The target is ribosome hibernation promoting factor from Gammaproteobacteria.

Target sequence: MQISVSGHHVQVTEAIEQYIHKKLGRLEKHFQPILSSQVVLTVDRNRQKAESTIHISGVEVFAEAESDNLYASIDKMSKKLDRKIIELKRKWVSKRHQGRQHNSE

Starting binder sequence: QRPNEREFTSDEEREQLARREGRRAPDRLARRAVRAYDRGGGNNAAFAVLAPYLEDEYGVDDAESILAYFRYLKRFYRAQQ

Modelled complex:
């Protein structure tokens, strides 16, 4: 997975990049292949936001989270992506069982 | 089945773990995290100091757990100074 990180009013440090790579890397344990992820970090006084768009085989999945700590926002954002990927995988399996097997009209 | 006090116990366990991990952190690392906080870096700077150590030594990588650990360190080191 290729990961790009950009920051608005925040310096993207090596520590931040390593944390993002760790958290987003875990998503590949549940679903592969994940082609790329674009992460945008925004700091505005007491609000620290993490956004990510991930690309999976022609599908884009977006999540964001905001809190008073950037690492906590990254953590929450990655958990949202994890849930959305699991739901997407479940829908694909469900459609194949229902549509493929019973759609012999 | 687990009763509702397990959730309350889990919160107490998290705080107790933070205290134990605080006692095991090298004094230099803990003081560095507190100084990074005090110099205007806040929780983000302190997190960056502590997270590699906690992950490497104890496998702790949940952001809320690391922030709870740092909250304990702040109280401990400020109470001694």
């Amino acid at each position: 997975m290729q990961i790009s990180v950009s920051g608005h009013h925040v310096q993207v440090t090596e520590a931040i990049e390593q944390y993002i790579h760790k958290k987003l890397g875990r998503l590949e344990k549940h679903f592969q292949p994940i082609l790329s992820s674009q992460v945008v970090l925004t700091v505005d006084r007491n609000r620290q936001k993490a956004e990510s768009t991930i690309h999976i085989s022609g599908v884009e999945v977006f999540a964001e989270a905001e809190s008073d700590n950037l690492y906590a926002s990254i953590d929450k954002m990655s958990k949202k992506l994890d849930r959305k990927i699991i739901e997407l995988k479940r829908k694909w399996v469900s459609k194949r069982h229902q549509g493929r097997q019973h759609n012999s009209e | 089945q687990r009763p509702n006090e397990r959730e309350f116990t889990s919160d107490e366990e998290r705080e107790q773990l933070a205290r134990r991990e605080g006692r095991r952190a090298p004094d230099r690392l803990a003081r560095r995290a507190v100084r990074a906080y005090d110099r205007g870096g806040g929780n983000n700077a302190a997190f960056a100091v502590l997270a590699p150590y906690l992950e490497d030594e104890y496998g702790v990588d949940d952001a809320e757990s690391i922030l709870a650990y740092f909250r304990y360190l702040k109280r401990f080191y400020r109470a001694q100074q």

Every structure and outcome here is a computed prediction, and none has been measured.

## Design 1: N44F

The starting binder, our first baseline, has no reliable placement on the target, so its contacts are unknown. Is it true that N44F, in its third helix, would leave binding unaffected?

No, predicted binding drops. The placement stays uncertain, so no contact explains why a large aromatic ring does worse than a small amide.

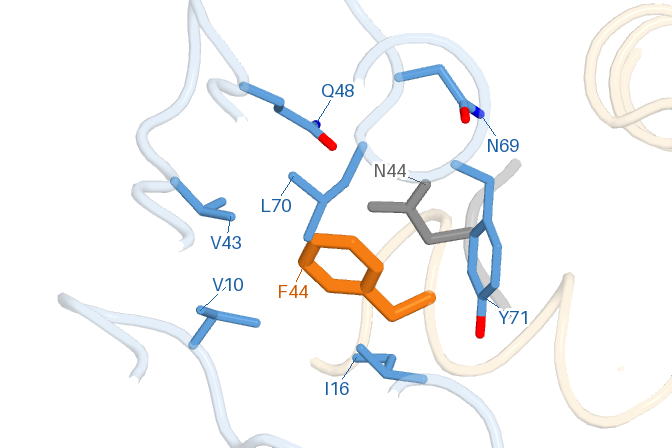
N44F with target residues including Gln48, Asn69 and Leu70, showing the old side chain in gray, the new in orange and the target's residues in blue. Only one of the repeated predictions is pictured each time, with dashes for its possible hydrogen bonds; the text follows the consensus of the predictions, so the two can differ.

## Design 2: N44H/A63L

Would you keep or drop N44H/A63L, which enlarges binder Asn44 in helix 3 and Ala63 in helix 4?

Drop it, as modelled binding suffers. No dependable complex emerges, and this design alone cannot separate the two replacements.

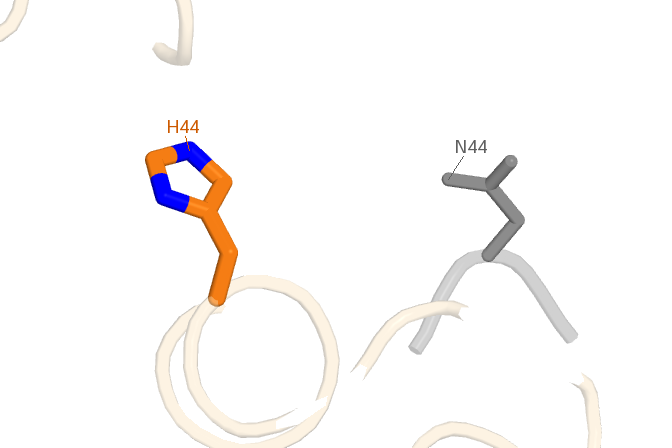
N44H, with the old binder overlaid on the new pose and no target residue close enough to draw.

## Design 3: N44H

Assuming N44H were built alone, exchanging the binder's amide for an imidazole ring, would it beat the baseline?

Probably not; it is predicted to fall short. Contacts remain unresolved, but with both histidine and phenylalanine losing ground, position 44 may have little room for a ring.

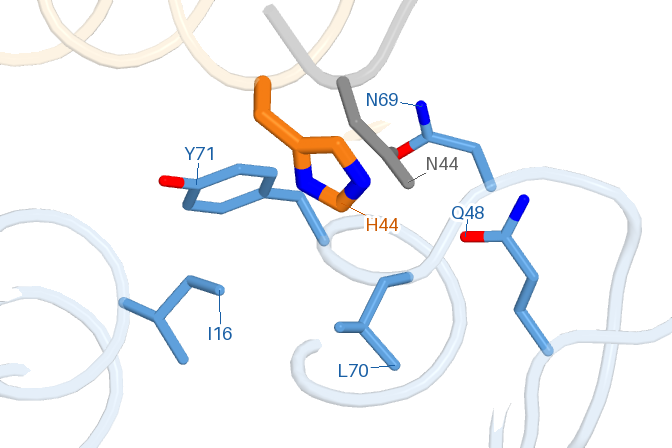
N44H beside target Ile16, Gln48, Asn69, Leu70 and Tyr71.

## Design 4: N43D

N43D gives binder Asn43, in helix 3, a negative charge with little change of shape. In which direction does it push binding?

Nowhere much in the prediction, so the baseline stays. Asp43 only grazes target Asn69, perhaps too lightly to matter.

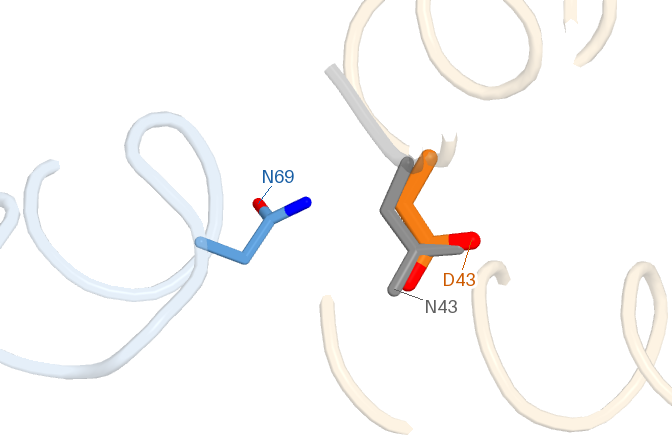
N43D next to target Asn69.

## Design 5: N44W/F47L

Is it true that N44W/F47L, which adds one aromatic side chain to binder helix 3 and removes another, would leave binding unaffected?

No, binding is expected to fall. The binder's position is again unclear. The loss fits a dislike of rings at position 44, though Leu47 may contribute.

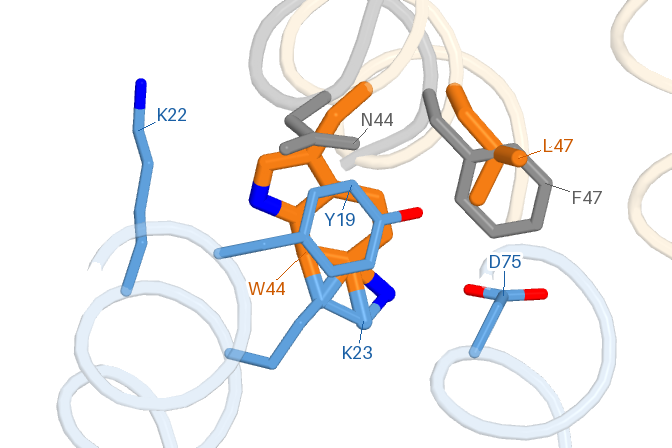
N44W/F47L with target Tyr19, Lys22, Lys23 and Asp75, the old binder overlaid on the new pose.

## Design 6: A63K

A63K puts a long, positive side chain in place of a methyl group on binder helix 4. Would you keep it or drop it?

Drop it, because predicted binding weakens. Without a trustworthy complex, the effects of size and charge cannot be told apart.

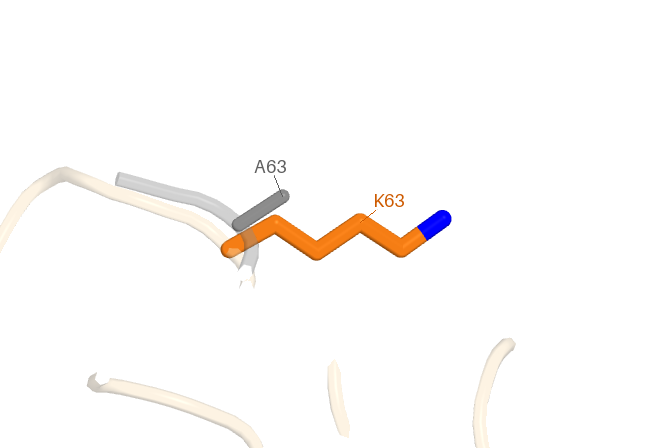
A63K, with the old binder superposed on the new pose and no target residue within drawing range.

## Design 7: D27E

If D27E were built, lengthening an acidic side chain in binder helix 2, would it beat the baseline?

Probably not; the two are computed to be about even. This conservative replacement leaves the placement unsettled and is not carried forward.

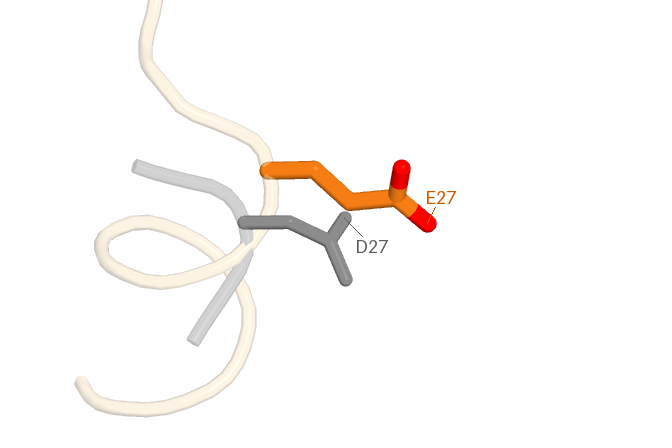
D27E, with no target residue near enough to show.

## Design 8: Y37A/F47H

Y37A/F47H strips the ring from binder Tyr37 in helix 2 and gives Phe47 in helix 3 a more polar one. Which way does it push binding?

Downward, in the prediction. There are no reliable contacts to explain this, and either replacement could be responsible.

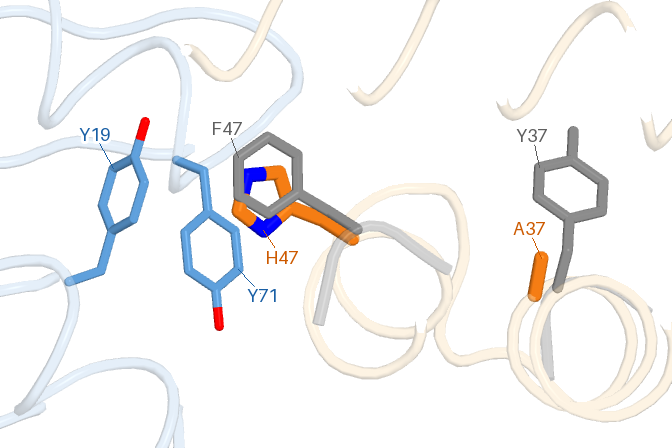
Y37A/F47H with target Tyr19 and Tyr71.

## Design 9: A63H

Is it true that A63H, placing a ring on binder helix 4, would leave binding unaffected?

No, modelled binding declines. The complex is still undefined, but lysine and histidine both trail alanine, which suggests that position 63 favors a small side chain.

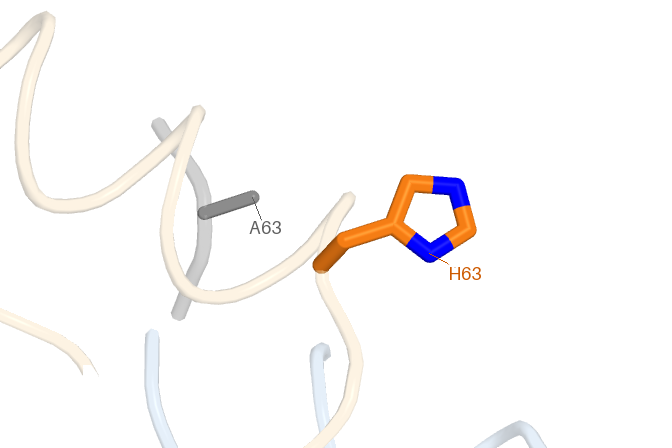
A63H, with the old binder laid over the new pose and no target residue close enough to appear.

## Design 10: N43S

N43S trades the amide of binder Asn43, in helix 3, for a shorter side chain with a hydroxyl. Would you keep it or drop it?

Keep it: predicted binding improves greatly, and this becomes the baseline. The binder now has a defined placement, with Ser43 hydrogen bonding to target Asn69 through both backbone and side chain. Serine may allow a closer, better aligned approach than the larger asparagine or aspartate.

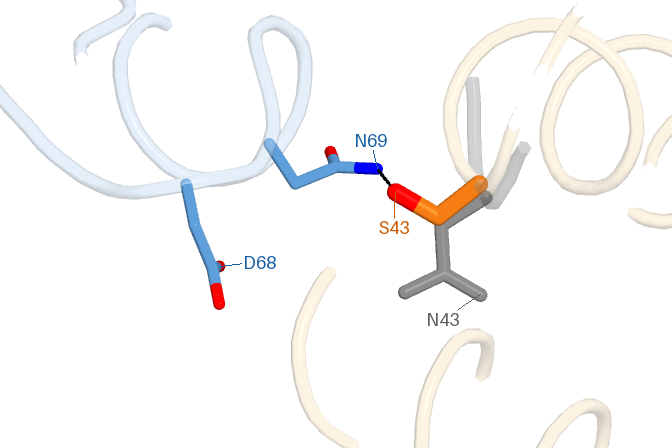
N43S beside target Asp68 and Asn69.

## Design 11: F47H

In the new baseline, binder Phe47 rests against target Tyr19 and Tyr71. Assuming F47H were built, would it bind better?

Probably not; the predictions are about level, so Phe47 stays. His47 lies against the same tyrosines, although binder Ala63 loses its packing against target Asp75. Either flat ring seems to suit this aromatic patch.

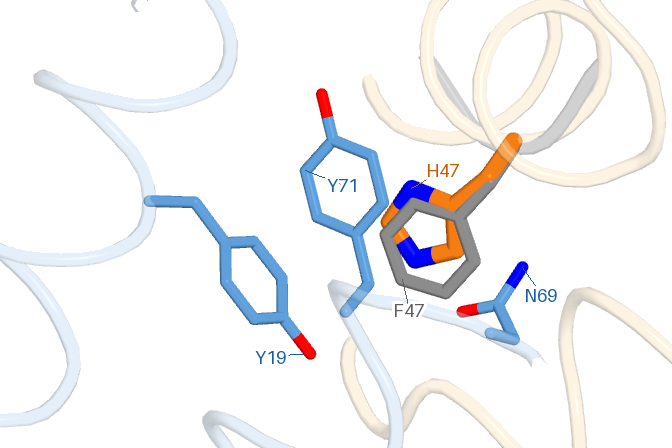
F47H with target Tyr19, Asn69 and Tyr71.

## Design 12: F47A/D62P

Binder Phe47 meets the target tyrosines, while binder Asp62, in a loop, forms a salt bridge to target Lys79 and sits near the like-charged target Asp75. In which direction does F47A/D62P push binding?

Steeply downward, as modelled. The binder no longer has a clear placement. Alanine gives up the ring, while proline removes a charge and constrains the backbone, so either could do the damage.

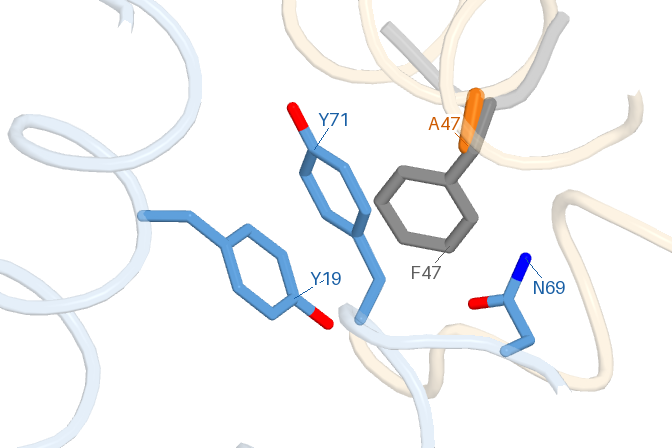
F47A with target Tyr19, Asn69 and Tyr71.

## Design 13: E5R/T9A

Binder Glu5 and Thr9, in helix 1, make no lasting contact with the target. Is it true that E5R/T9A would leave binding unaffected?

No, predicted binding rises, and both replacements join the baseline. Neither new residue holds a target contact, but binder Asp61 gains a salt bridge to target Lys23. The effect appears indirect and cannot be assigned to either replacement alone.

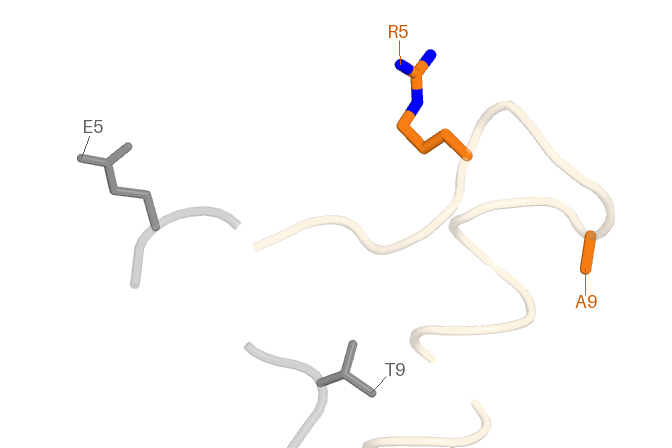
E5R/T9A, with the old binder overlaid on the new pose and no target residue in drawing range.

## Design 14: D61E

Binder Asp61, in the loop before helix 4, forms salt bridges to target Lys23 and Arg26. It also leans on target Lys22 and makes backbone hydrogen bonds to Tyr19 and Lys23. Would you keep D61E or drop it?

Drop it, since computed binding suffers. Glu61 keeps the backbone bond to Lys23 and both pairs with and lies against Arg26. However, it loses the Tyr19 bond, the Lys22 packing and the Lys23 salt bridge. The charge is unchanged, so the extra length probably spoils the fit.

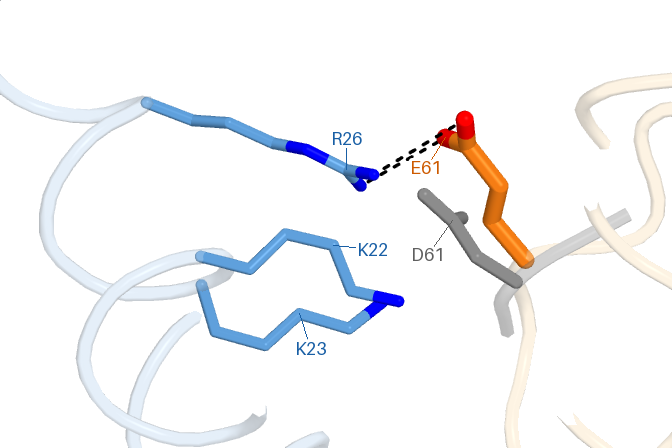
D61E among target Lys22, Lys23 and Arg26.

## Design 15: D27P

Binder Asp27, in helix 2, has no consistent partner on the target. If D27P were built, would it beat the baseline?

Most likely yes, according to the prediction, and it becomes the baseline. Pro27 has no such partner either, so its contacts do not explain the gain. Since glutamate made little difference here in an earlier background, proline's rigidity may be helping to steady the fold.

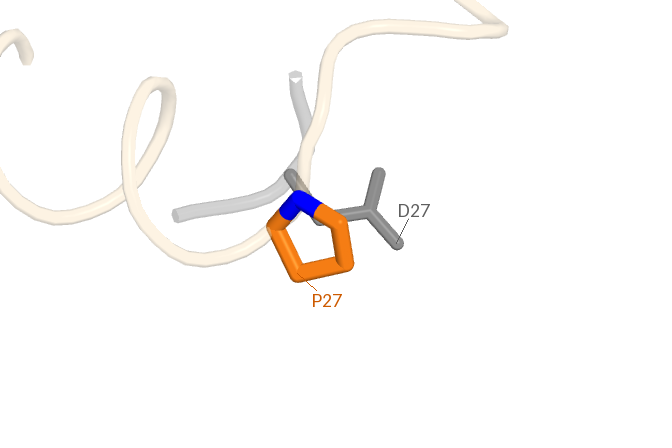
D27P, with no target residue close enough to draw.

## Design 16: N44Y/A63Q

Binder Asn44 now hydrogen bonds to target Gln48, Asn69 and the backbone of Leu70. Binder Ala63 nestles against target Ala72 and Asp75, with a backbone hydrogen bond to the latter. Which way does N44Y/A63Q push binding?

Far downward, in the prediction. A well-defined complex is lost. Crowding at either site would fit the earlier results with larger side chains, but neither replacement is isolated here.

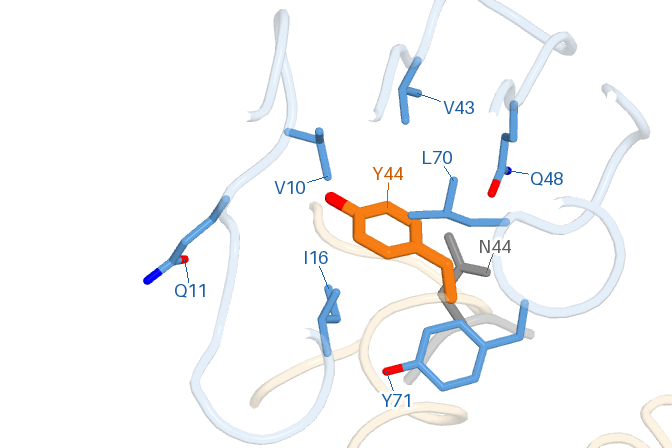
N44Y with target residues including Gln48, Leu70 and Tyr71.

## Design 17: V34L

Binder Val34, in helix 2, has no persistent target contact. Is it true that V34L would leave binding unaffected?

No, binding is predicted to drop. Leu34 also lacks a stable target contact, so the cause is unclear. Its larger side chain may disturb the binder's own packing.

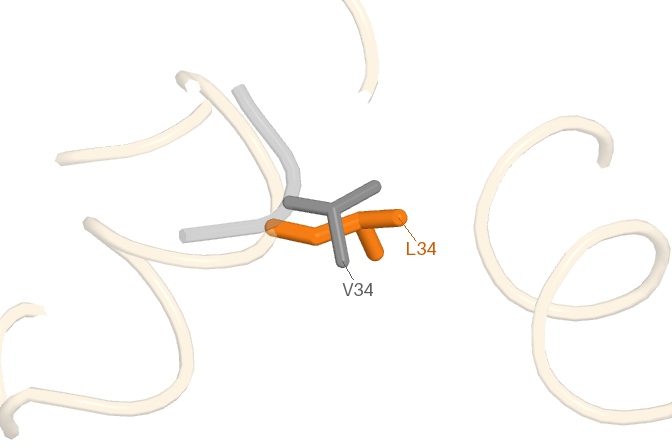
V34L, with no target residue near enough to appear.

## Design 18: L67N

Binder Leu67, in helix 4, sits against target Asn69. Would you keep L67N or drop it?

Drop it, as modelled binding weakens. Asn67 only brushes target Asn69 and Ala72, although binder Asn44 gains packing against target Leu70. Leucine's nonpolar bulk probably fills this space better than an amide does.

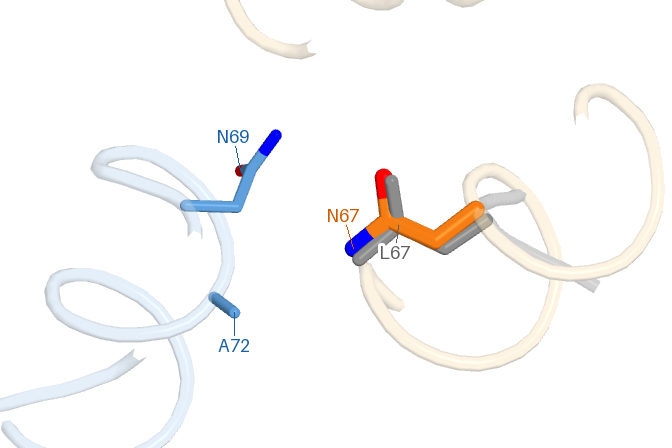
L67N beside target Asn69 and Ala72.

## What the target favors

The best design overall is design 15, which carries E5R/T9A/D27P/N43S and is predicted to bind far better than the starting binder.

Final binder sequence: QRPNRREFASDEEREQLARREGRRAPPRLARRAVRAYDRGGGSNAAFAVLAPYLEDEYGVDDAESILAYFRYLKRFYRAQQ

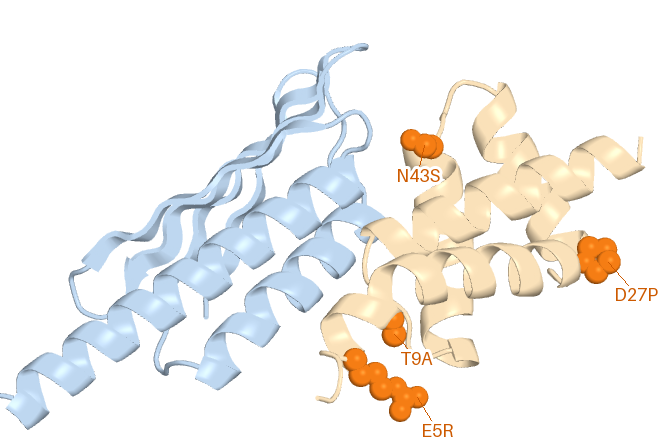
The whole final complex, with the target in pale blue, the binder in pale orange and the side chains that differ from the start as orange spheres.

Around target Asn69, the predictions favor compact hydrogen-bonding residues, namely binder Ser43 and Asn44, with nonpolar Leu67 alongside. Against target Tyr19 and Tyr71, they accept a flat ring at binder position 47, either phenylalanine or histidine. Next to target Ala72 and Asp75, they favor a small residue such as binder Ala63.

The target's basic patch of Lys22, Lys23 and Arg26 suits acidic partners. In the final model, the short side chain of binder Asp61 forms salt bridges across this patch, and binder Glu55 also pairs with Lys22. Away from the interface, the predictions favor binder Pro27, Val34 and the combination of Arg5 with Ala9.

They argue against rings at binder position 44, bulky residues at 63, the longer glutamate at 61, asparagine at 67, and removing the ring at 47 together with placing proline at 62.